# Nanobody interface review: an Acinetobacter DUF1330 domain-containing protein

The nanobody covers a surface of this Acinetobacter DUF1330 domain-containing protein where a helical stretch lies beside strands and a loop. The helical side mixes charged, polar and hydrophobic side chains, while the strands and loop offer aromatic rings, a proline and exposed backbone. All structures and outcomes described here are predictions from a model, and none has been checked by experiment.

Target sequence: MSAYVIFICKKLNSKVHFDQYNRLARAASKGFEIKPLAFYGQAVALEQIETEGVAILEFPNLEQAQAWYQSDAYQEAKKQRDLAGDYMVLITEGLNIPS

Starting nanobody: EVQLVESGGGLVQPGGSLRLSCAASGFNSSFYAFSWVRQAPGKGLEWIGRISESGNTNYNPSLKSLVTISRDNSKNTLYLQMNSLRAEDTATYYCARVSPFGDGDGDDIGDEYDYWGQGTTVTVSS

A model of the two together, with the target as the first chain:
Amino acid sequence: MSAYVIFICKKLNSKVHFDQYNRLARAASKGFEIKPLAFYGQAVALEQIETEGVAILEFPNLEQAQAWYQSDAYQEAKKQRDLAGDYMVLITEGLNIPS
Amino acid sequence: EVQLVESGGGLVQPGGSLRLSCAASGFNSSFYAFSWVRQAPGKGLEWIGRISESGNTNYNPSLKSLVTISRDNSKNTLYLQMNSLRAEDTATYYCARVSPFGDGDGDDIGDEYDYWGQGTTVTVSS
């Protein structure tokens, strides 16, 4: 059952730290099966949300998404993301989609 | 729809200068790195350089003295400044968006980019 990590960037404050985050996050993502489903495309805020961009990453399951987020490498990357922008981040399980 | 549109190409004399533009639309360009890539007639793709989300640049060593890449995020536009042009610089010039997990740092052009412009042609001739 797939899982999704959803990043909602309310405001990007530092492109320098965002650049650094991307480098570290790419390195932290090696060894994980990650499919970007949305990556800062056009986003329309409809209710009770402000956003400059949204990313959605698909993982094979919840355990893999949590392992990635909790990894030492990703947590180092997150220190840069915290400086880069104001984010809300959550993980949700998806539906079981038969192929 | 994601679009990258290059412009500014044309005929230029040897020794001349030219600035190419790449207009980005359909996405928030501030979250992306980009590269300029060229293809001379009958040749393969040649990476020119990359500009990061923060404006840091990295260039093909053989071209670094001739080119400068910049970006203006307020206009969602990237630029390639070329100087001291020679006949060997005749090519179609493309801008390309680095994919979410791509590096764009070198000449591994294949899977590193998810969107390409249509290109603009530069001809350097007497």

Numbering runs sequentially along each chain and follows no antibody scheme. Every mutation is in the binder, and each candidate is made from and compared with the incumbent, the best design so far.

## CDR1 and the edges of the interface

The first candidate changes N to H at position 28 and F to V at position 31 in CDR1, and G to T at position 102 in CDR3. N28 hydrogen-bonds to the backbone of target Y40 and E52, F31 nestles among target C9, L12, F18, Y40, E52 and G53, and the G102 backbone bonds to target R26. The candidate is predicted to bind far more weakly and cannot be placed reliably. Valine may leave the phenylalanine's site underfilled, but no single mutation can be blamed.

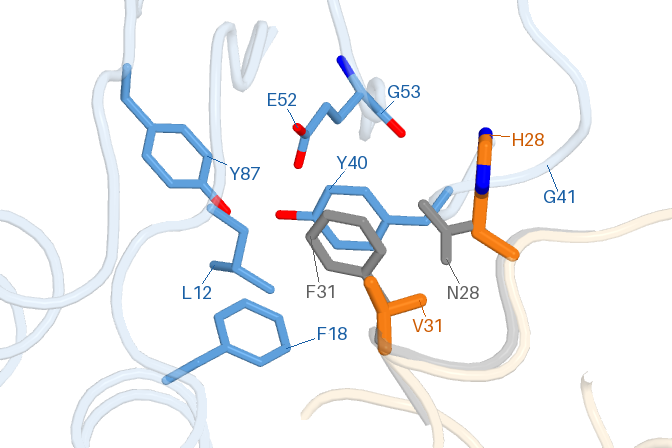
F to V at position 31 and N to H at position 28 are laid onto the earlier pose near target L12, F18, Y40 and E52, with old side chains gray, new ones orange and target residues blue. Only one of the repeated predictions is pictured each time, with dashes for its possible hydrogen bonds; the description keeps to bonds found in a majority of the models.

D to G at position 105 removes a CDR3 carboxylate that has no lasting contact with the target. The predicted effect is neutral, and the starting design stays. Glycine makes no stable contact either, which suggests that this position contributes little.

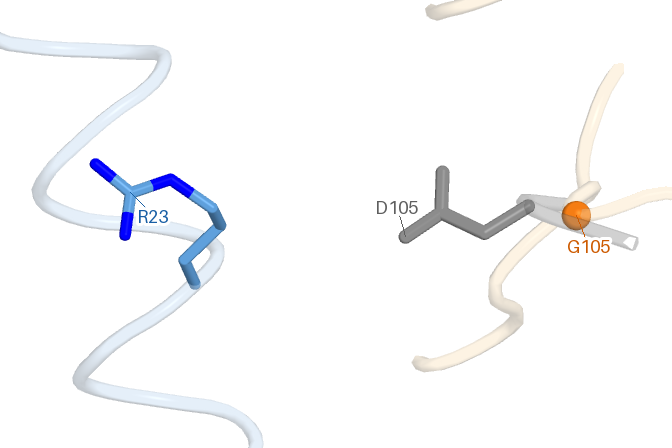
D to G at position 105 is shown with target R23.

R to K at position 50 replaces a CDR2 arginine that lies near the like charge of target R26. The candidate is about level by the score and is not adopted. Lysine has no persistent target contact, so any repulsion relieved was probably minor.

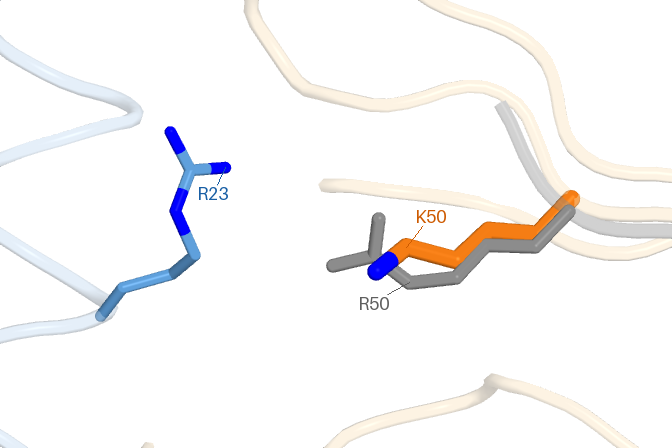
R to K at position 50 is shown with target R23.

## CDR2 against the helix, with the neighboring loops

Another candidate combines N to P at position 28, S to D at position 54 and F to P at position 101. N28 bonds to the target backbone, CDR2's S54 rests against target K15, V16 and D19 and hydrogen-bonds to D19, and CDR3's F101 lies on target I34, P36 and L57. The predicted effect is strongly negative, with no dependable binding geometry. Aspartate could repel target D19, and proline removes a backbone hydrogen-bond donor, but these costs cannot be separated.

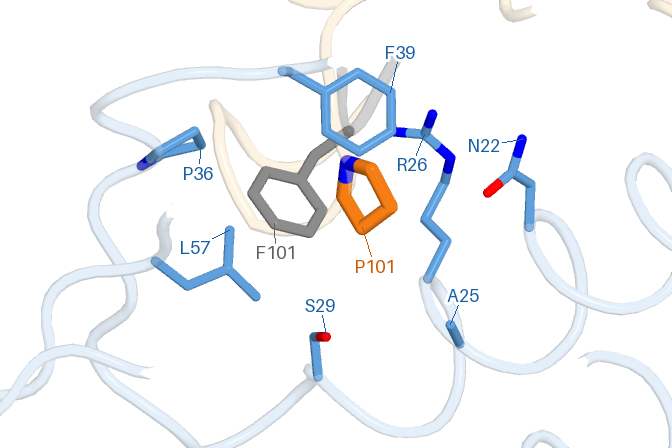
F to P at position 101 is shown among target N22, R26, P36, F39 and L57.

Next come F to N at position 27, E to Y at position 53 and S to G at position 54. CDR1's F27 touches target G41. In CDR2, E53 contacts target F18, bonds to target N22 and sits near the like charge of target D19, the partner of S54. This candidate is predicted to bind more weakly. Its placement is uncertain, so the loss of the serine hydroxyl is only one possible cause.

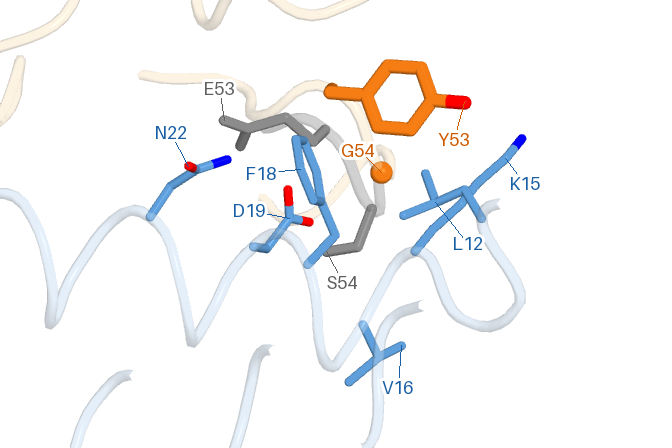
E to Y at position 53 and S to G at position 54 are shown beside target K15, F18, D19 and N22.

S to Q at position 54 is then joined by P to Q at position 100 and D to Y at position 103. S54 bonds to target D19, while in CDR3 P100 sits against target P36 and F39 and D103 forms a salt bridge with target R26. The combination is far inferior by the score, and no clear pose emerges. Glutamine may be too long for sites that hold a compact serine or proline.

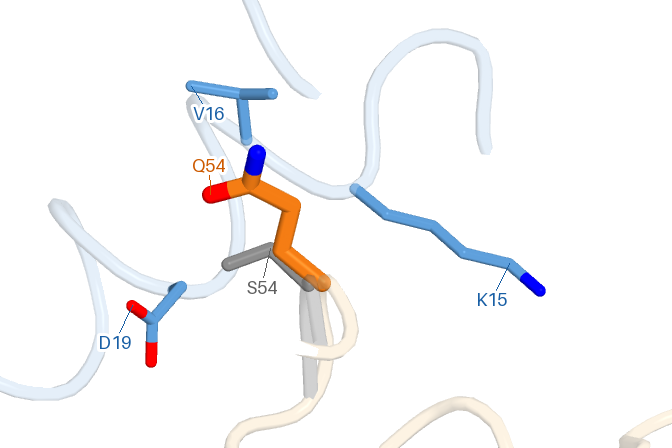
S to Q at position 54 is shown with target K15, V16 and D19.

## CDR3 between helix and strands

F to E at position 101 puts an acid in place of the ring that touches target I34, P36 and L57. The predicted effect is negative. Glutamate retains only the contact with target P36, probably because a charged side chain covers this hydrophobic patch poorly.

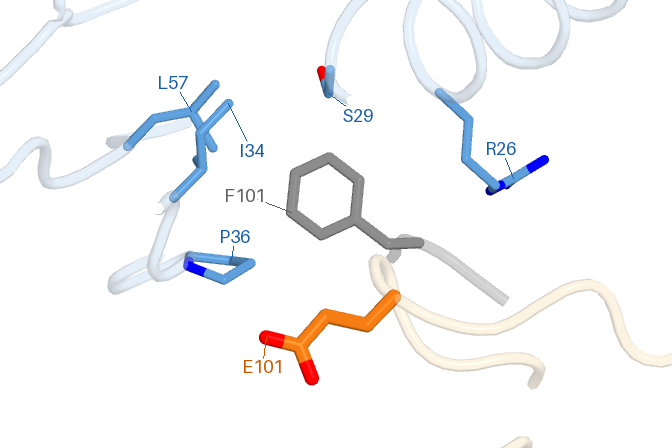
F to E at position 101 is shown with target R26, I34, P36 and L57.

F to Y at position 101 adds a hydroxyl to the same ring over the same patch. The candidate is predicted to bind more weakly and has no trustworthy pose. An aromatic ring alone appears insufficient, perhaps because the hydroxyl would be buried without a partner.

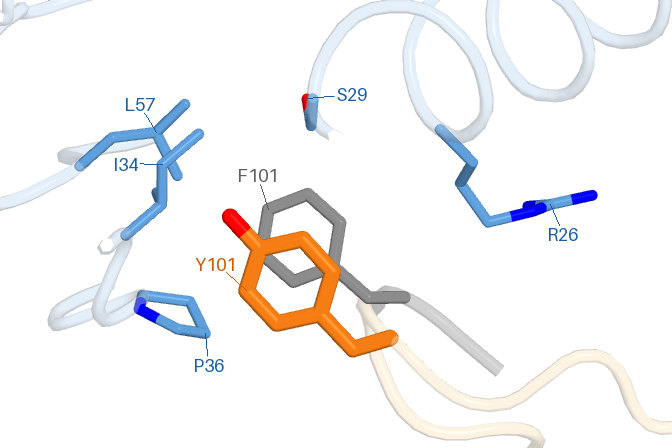
F to Y at position 101 is shown with target S29, I34, P36 and L57.

The following candidate carries S to T at position 54, S to I at position 99 and F to W at position 101. S54 meets the target helix, CDR3's S99 has no regular contact, and F101 covers the hydrophobic patch. By the score the candidate is far inferior, and its position on the target is unresolved. Branched side chains at 54 or 99 might crowd the interface or distort a loop, though neither is tested alone.

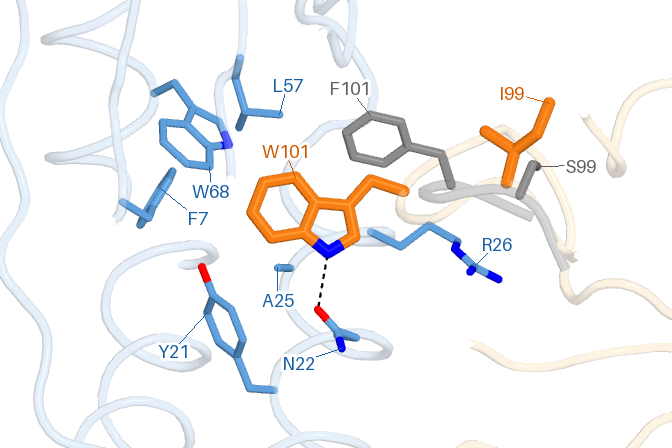
F to W at position 101 and S to I at position 99 are shown near target Y21, N22, R26, L57 and W68.

E to M at position 53 and S to P at position 99 now accompany F to W at position 101. The outgoing E53 lies by target F18, D19 and N22, S99 has no steady partner, and F101 touches target I34, P36 and L57. This candidate is predicted to bind more tightly and becomes the incumbent, carrying all three mutations forward.

M53 lies against target F18 and D19, while P99 makes no stable contact. W101 reaches target N22, A25, R26, S29, L57 and W68, and its backbone bonds to that arginine. Binder F31 loses touch with target E52 and G53. Methionine plausibly relieves repulsion from target D19, and proline may stiffen CDR3, but the credit belongs to the set. Tryptophan also appears in the preceding candidate, so it does not ensure a gain.

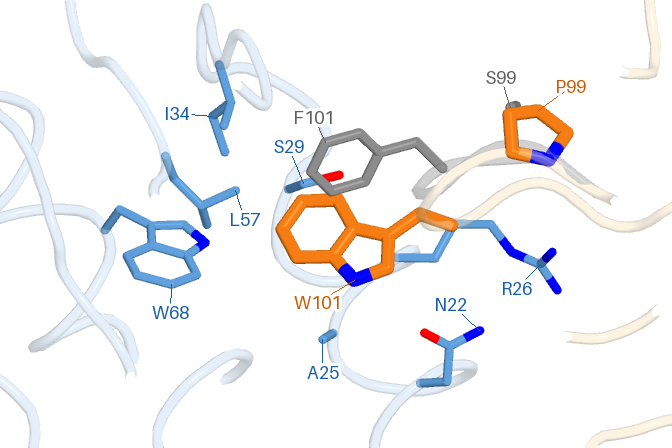
F to W at position 101 and S to P at position 99 are shown near target N22, A25, R26, L57 and W68.

On this incumbent, G to T at position 26 is combined with W to Y at position 101 and D to Q at position 103. CDR1's G26 grazes target G41 and Q42, W101 lies between the target helix and target L57, and D103 now only brushes target R26. The predicted effect is strongly negative, and the model settles on no reliable arrangement. The result agrees with the earlier tyrosine at 101, although the other mutations may contribute.

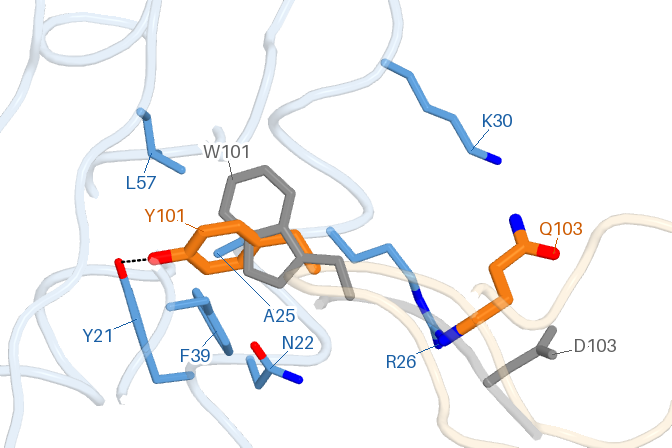
W to Y at position 101 and D to Q at position 103 are shown with target N22, A25, R26 and L57.

D to S at position 103 exchanges the acid that brushes target R26 for a small neutral residue. The candidate is superior by the score, and S103 joins the incumbent. Serine is likewise in only marginal contact with target R26, and the W101 backbone loses its bond to that residue. The contacts do not explain the gain.

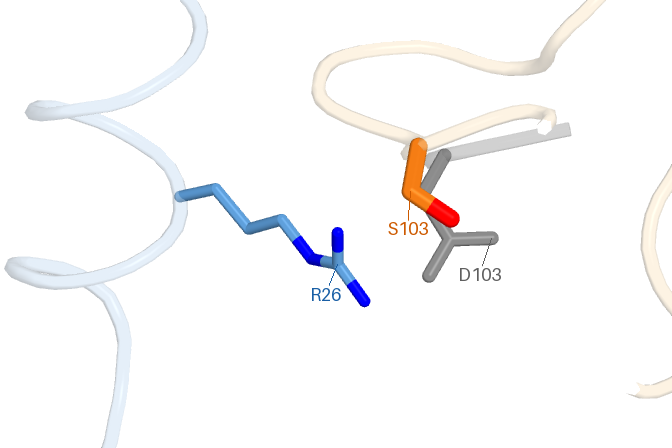
D to S at position 103 is shown beside target R26.

## The surface around target P36 and F39

The next candidate changes S to K at position 54, P to M at position 100 and G to W at position 102. S54 touches target K15 and V16 and bonds to target D19 through both backbone and side chain. P100 rests on target P36 and F39, and G102 skims target R26. Binding is predicted to be much weaker, with no well-defined pose. All three replacements add bulk, and lysine brings positive charge toward target K15, so crowding and repulsion are both plausible.

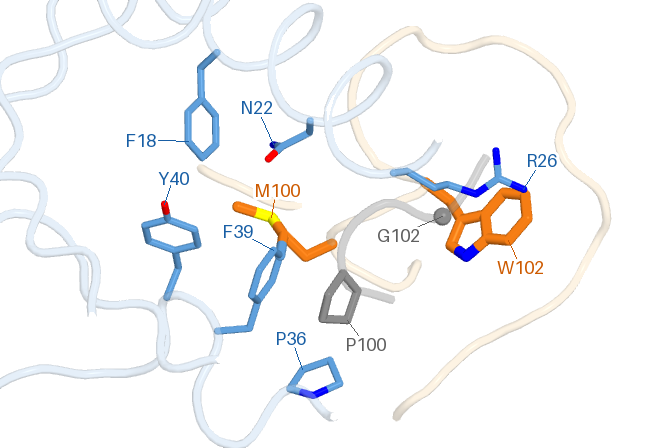
P to M at position 100 and G to W at position 102 are shown with target R26, P36, F39 and Y40.

Y to Q at position 32 replaces a CDR1 tyrosine that leans on target F39 and hydrogen-bonds to its backbone. The candidate is far inferior by the score. Glutamine keeps the hydrogen bond but loses the packing, and the backbone bonds from binder G26 to target Q42 and binder N28 to target Y40 disappear. The ring probably both covers target F39 and helps position CDR1.

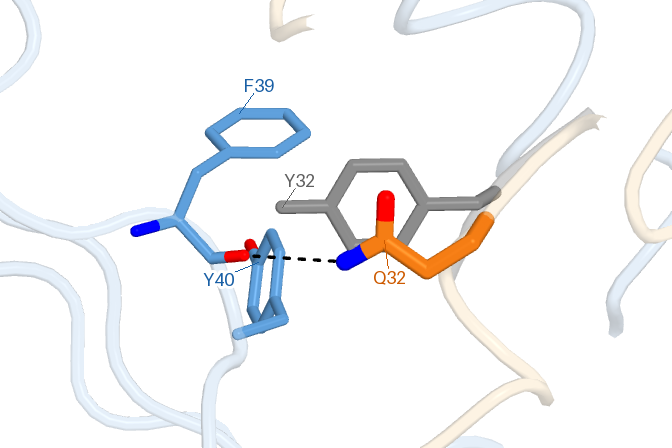
Y to Q at position 32 is shown beside target F39 and Y40.

W to F at position 101 restores the starting residue where tryptophan contacts target N22, A25, R26, S29 and L57. Predicted binding is essentially unchanged, and W101 stays. Phenylalanine touches target R26, S29, P36 and L57. Either hydrophobic ring seems adequate here, which suggests that the earlier three-mutation gain owes more to M53, P99 or both.

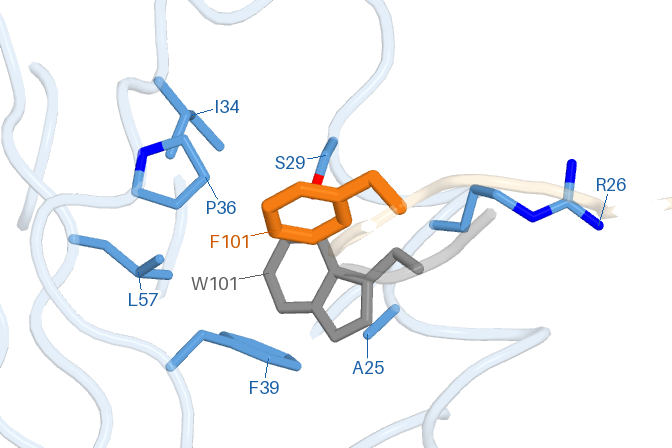
W to F at position 101 is shown among target A25, R26, S29, P36 and L57.

## Target D19 and the CDR3 turn

S to Y at position 52 puts a large ring in place of a CDR2 serine that hydrogen-bonds to target D19. The predicted effect is positive, and Y52 enters the incumbent. Tyrosine lies against target D19 without that bond, and binder M53 gains contact with target L12 and K15. In CDR1, N28 trades its backbone pairing with target Y40 for another hydrogen bond to the same backbone and loses its bond to target E52, while binder G26 loses its bond to target Q42. Broader CDR2 packing appears to outweigh these losses.

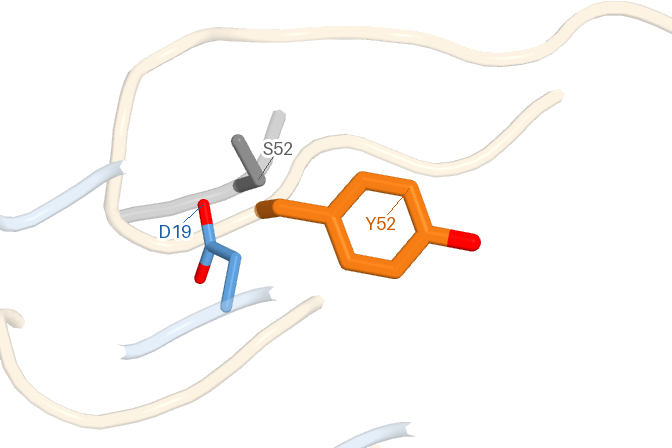
S to Y at position 52 is shown beside target D19.

P to I at position 100 replaces the proline resting on target P36 and F39 with a branched hydrophobic residue. The candidate is predicted to bind far more weakly. Isoleucine keeps only target F39, and neighboring W101 loses both its packing and its hydrogen bond with target N22. Proline's constrained backbone probably holds the turn in a shape that hydrophobicity alone cannot supply.

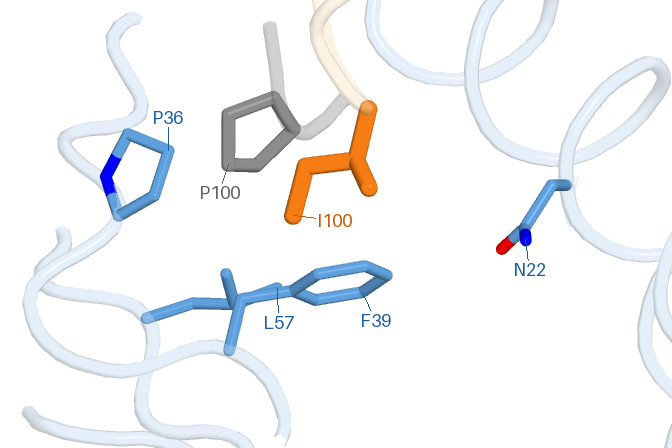
P to I at position 100 is shown with target N22, P36, F39 and L57.

G to E at position 102 adds an acidic side chain where glycine lightly touches target S29, I34, K35 and P36. The predicted effect is strongly negative, and the candidate cannot be placed with confidence. The turn may need glycine's small size or backbone freedom, a reading consistent with the combinations that put threonine or tryptophan here.

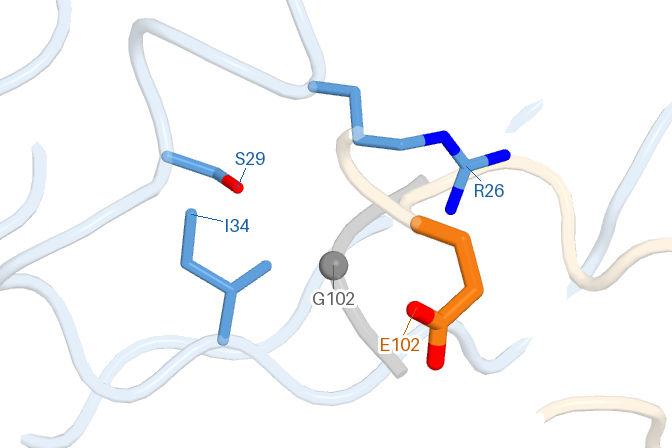
G to E at position 102 is laid onto the earlier pose near target R26, S29 and I34.

Y to K at position 52 swaps the ring lying against target D19 for a flexible, positively charged chain. The candidate is far inferior by the score. Lysine touches target D19 but forms no salt bridge, and the binder shifts. The earlier CDR1 bonds to target Q42, Y40 and E52 return in place of the newer N28 bond, while M53 loses target L12 and K15. This reversal suggests that tyrosine helps by seating CDR2 on the helix, which an opposite charge does not accomplish.

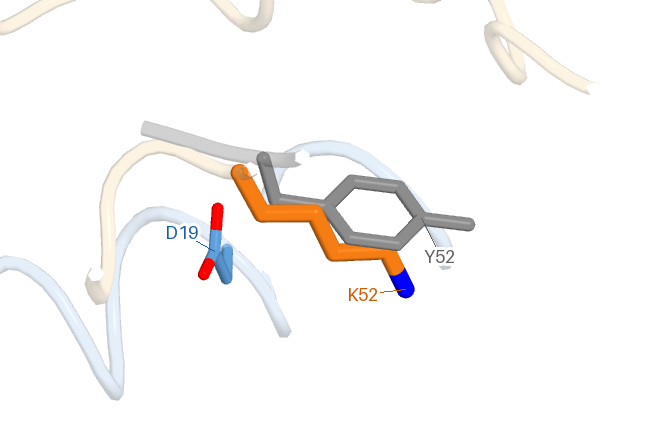
Y to K at position 52 is shown beside target D19.

## The whole interface

The best design overall carries S to Y at position 52, E to M at position 53, S to P at position 99, F to W at position 101 and D to S at position 103. It is predicted to bind far more tightly than the starting nanobody, and its interface is modelled with confidence. In this complex the P99 backbone bonds to target R26, S103 touches target P36, and W101 contacts target Y21, N22, A25, R26, L57 and W68.

Final sequence: EVQLVESGGGLVQPGGSLRLSCAASGFNSSFYAFSWVRQAPGKGLEWIGRIYMSGNTNYNPSLKSLVTISRDNSKNTLYLQMNSLRAEDTATYYCARVPPWGSGDGDDIGDEYDYWGQGTTVTVSS

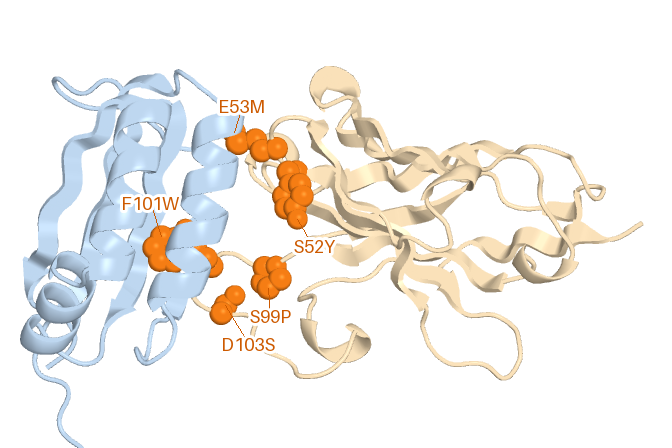
The final complex is shown with the target pale blue, the binder pale orange and the side chains that differ from the start as orange spheres.

In CDR1, the predictions favor aromatic packing. Y32 covers target F39, where a hydrogen bond alone is a poor substitute. F31 covers target L12, F18 and Y40, although its contribution is never isolated. The nearby hydrogen bonds to the target backbone appear more negotiable.

In CDR2, they favor uncharged side chains around target D19: tyrosine at 52, a hydrophobic methionine at 53 reaching target L12 and F18, and a small hydrogen-bonding serine at 54. Every candidate that replaces S54 is inferior by the score, though each also carries other mutations.

In CDR3, they favor proline at 100 against target P36 and F39, tryptophan or phenylalanine at 101, glycine at 102 and serine over aspartate at 103, with proline at 99 supported only as part of a set. They argue against glutamate or tyrosine at 101, added bulk at 100 or 102, and lysine at 52, however attractive its charge looks beside target D19.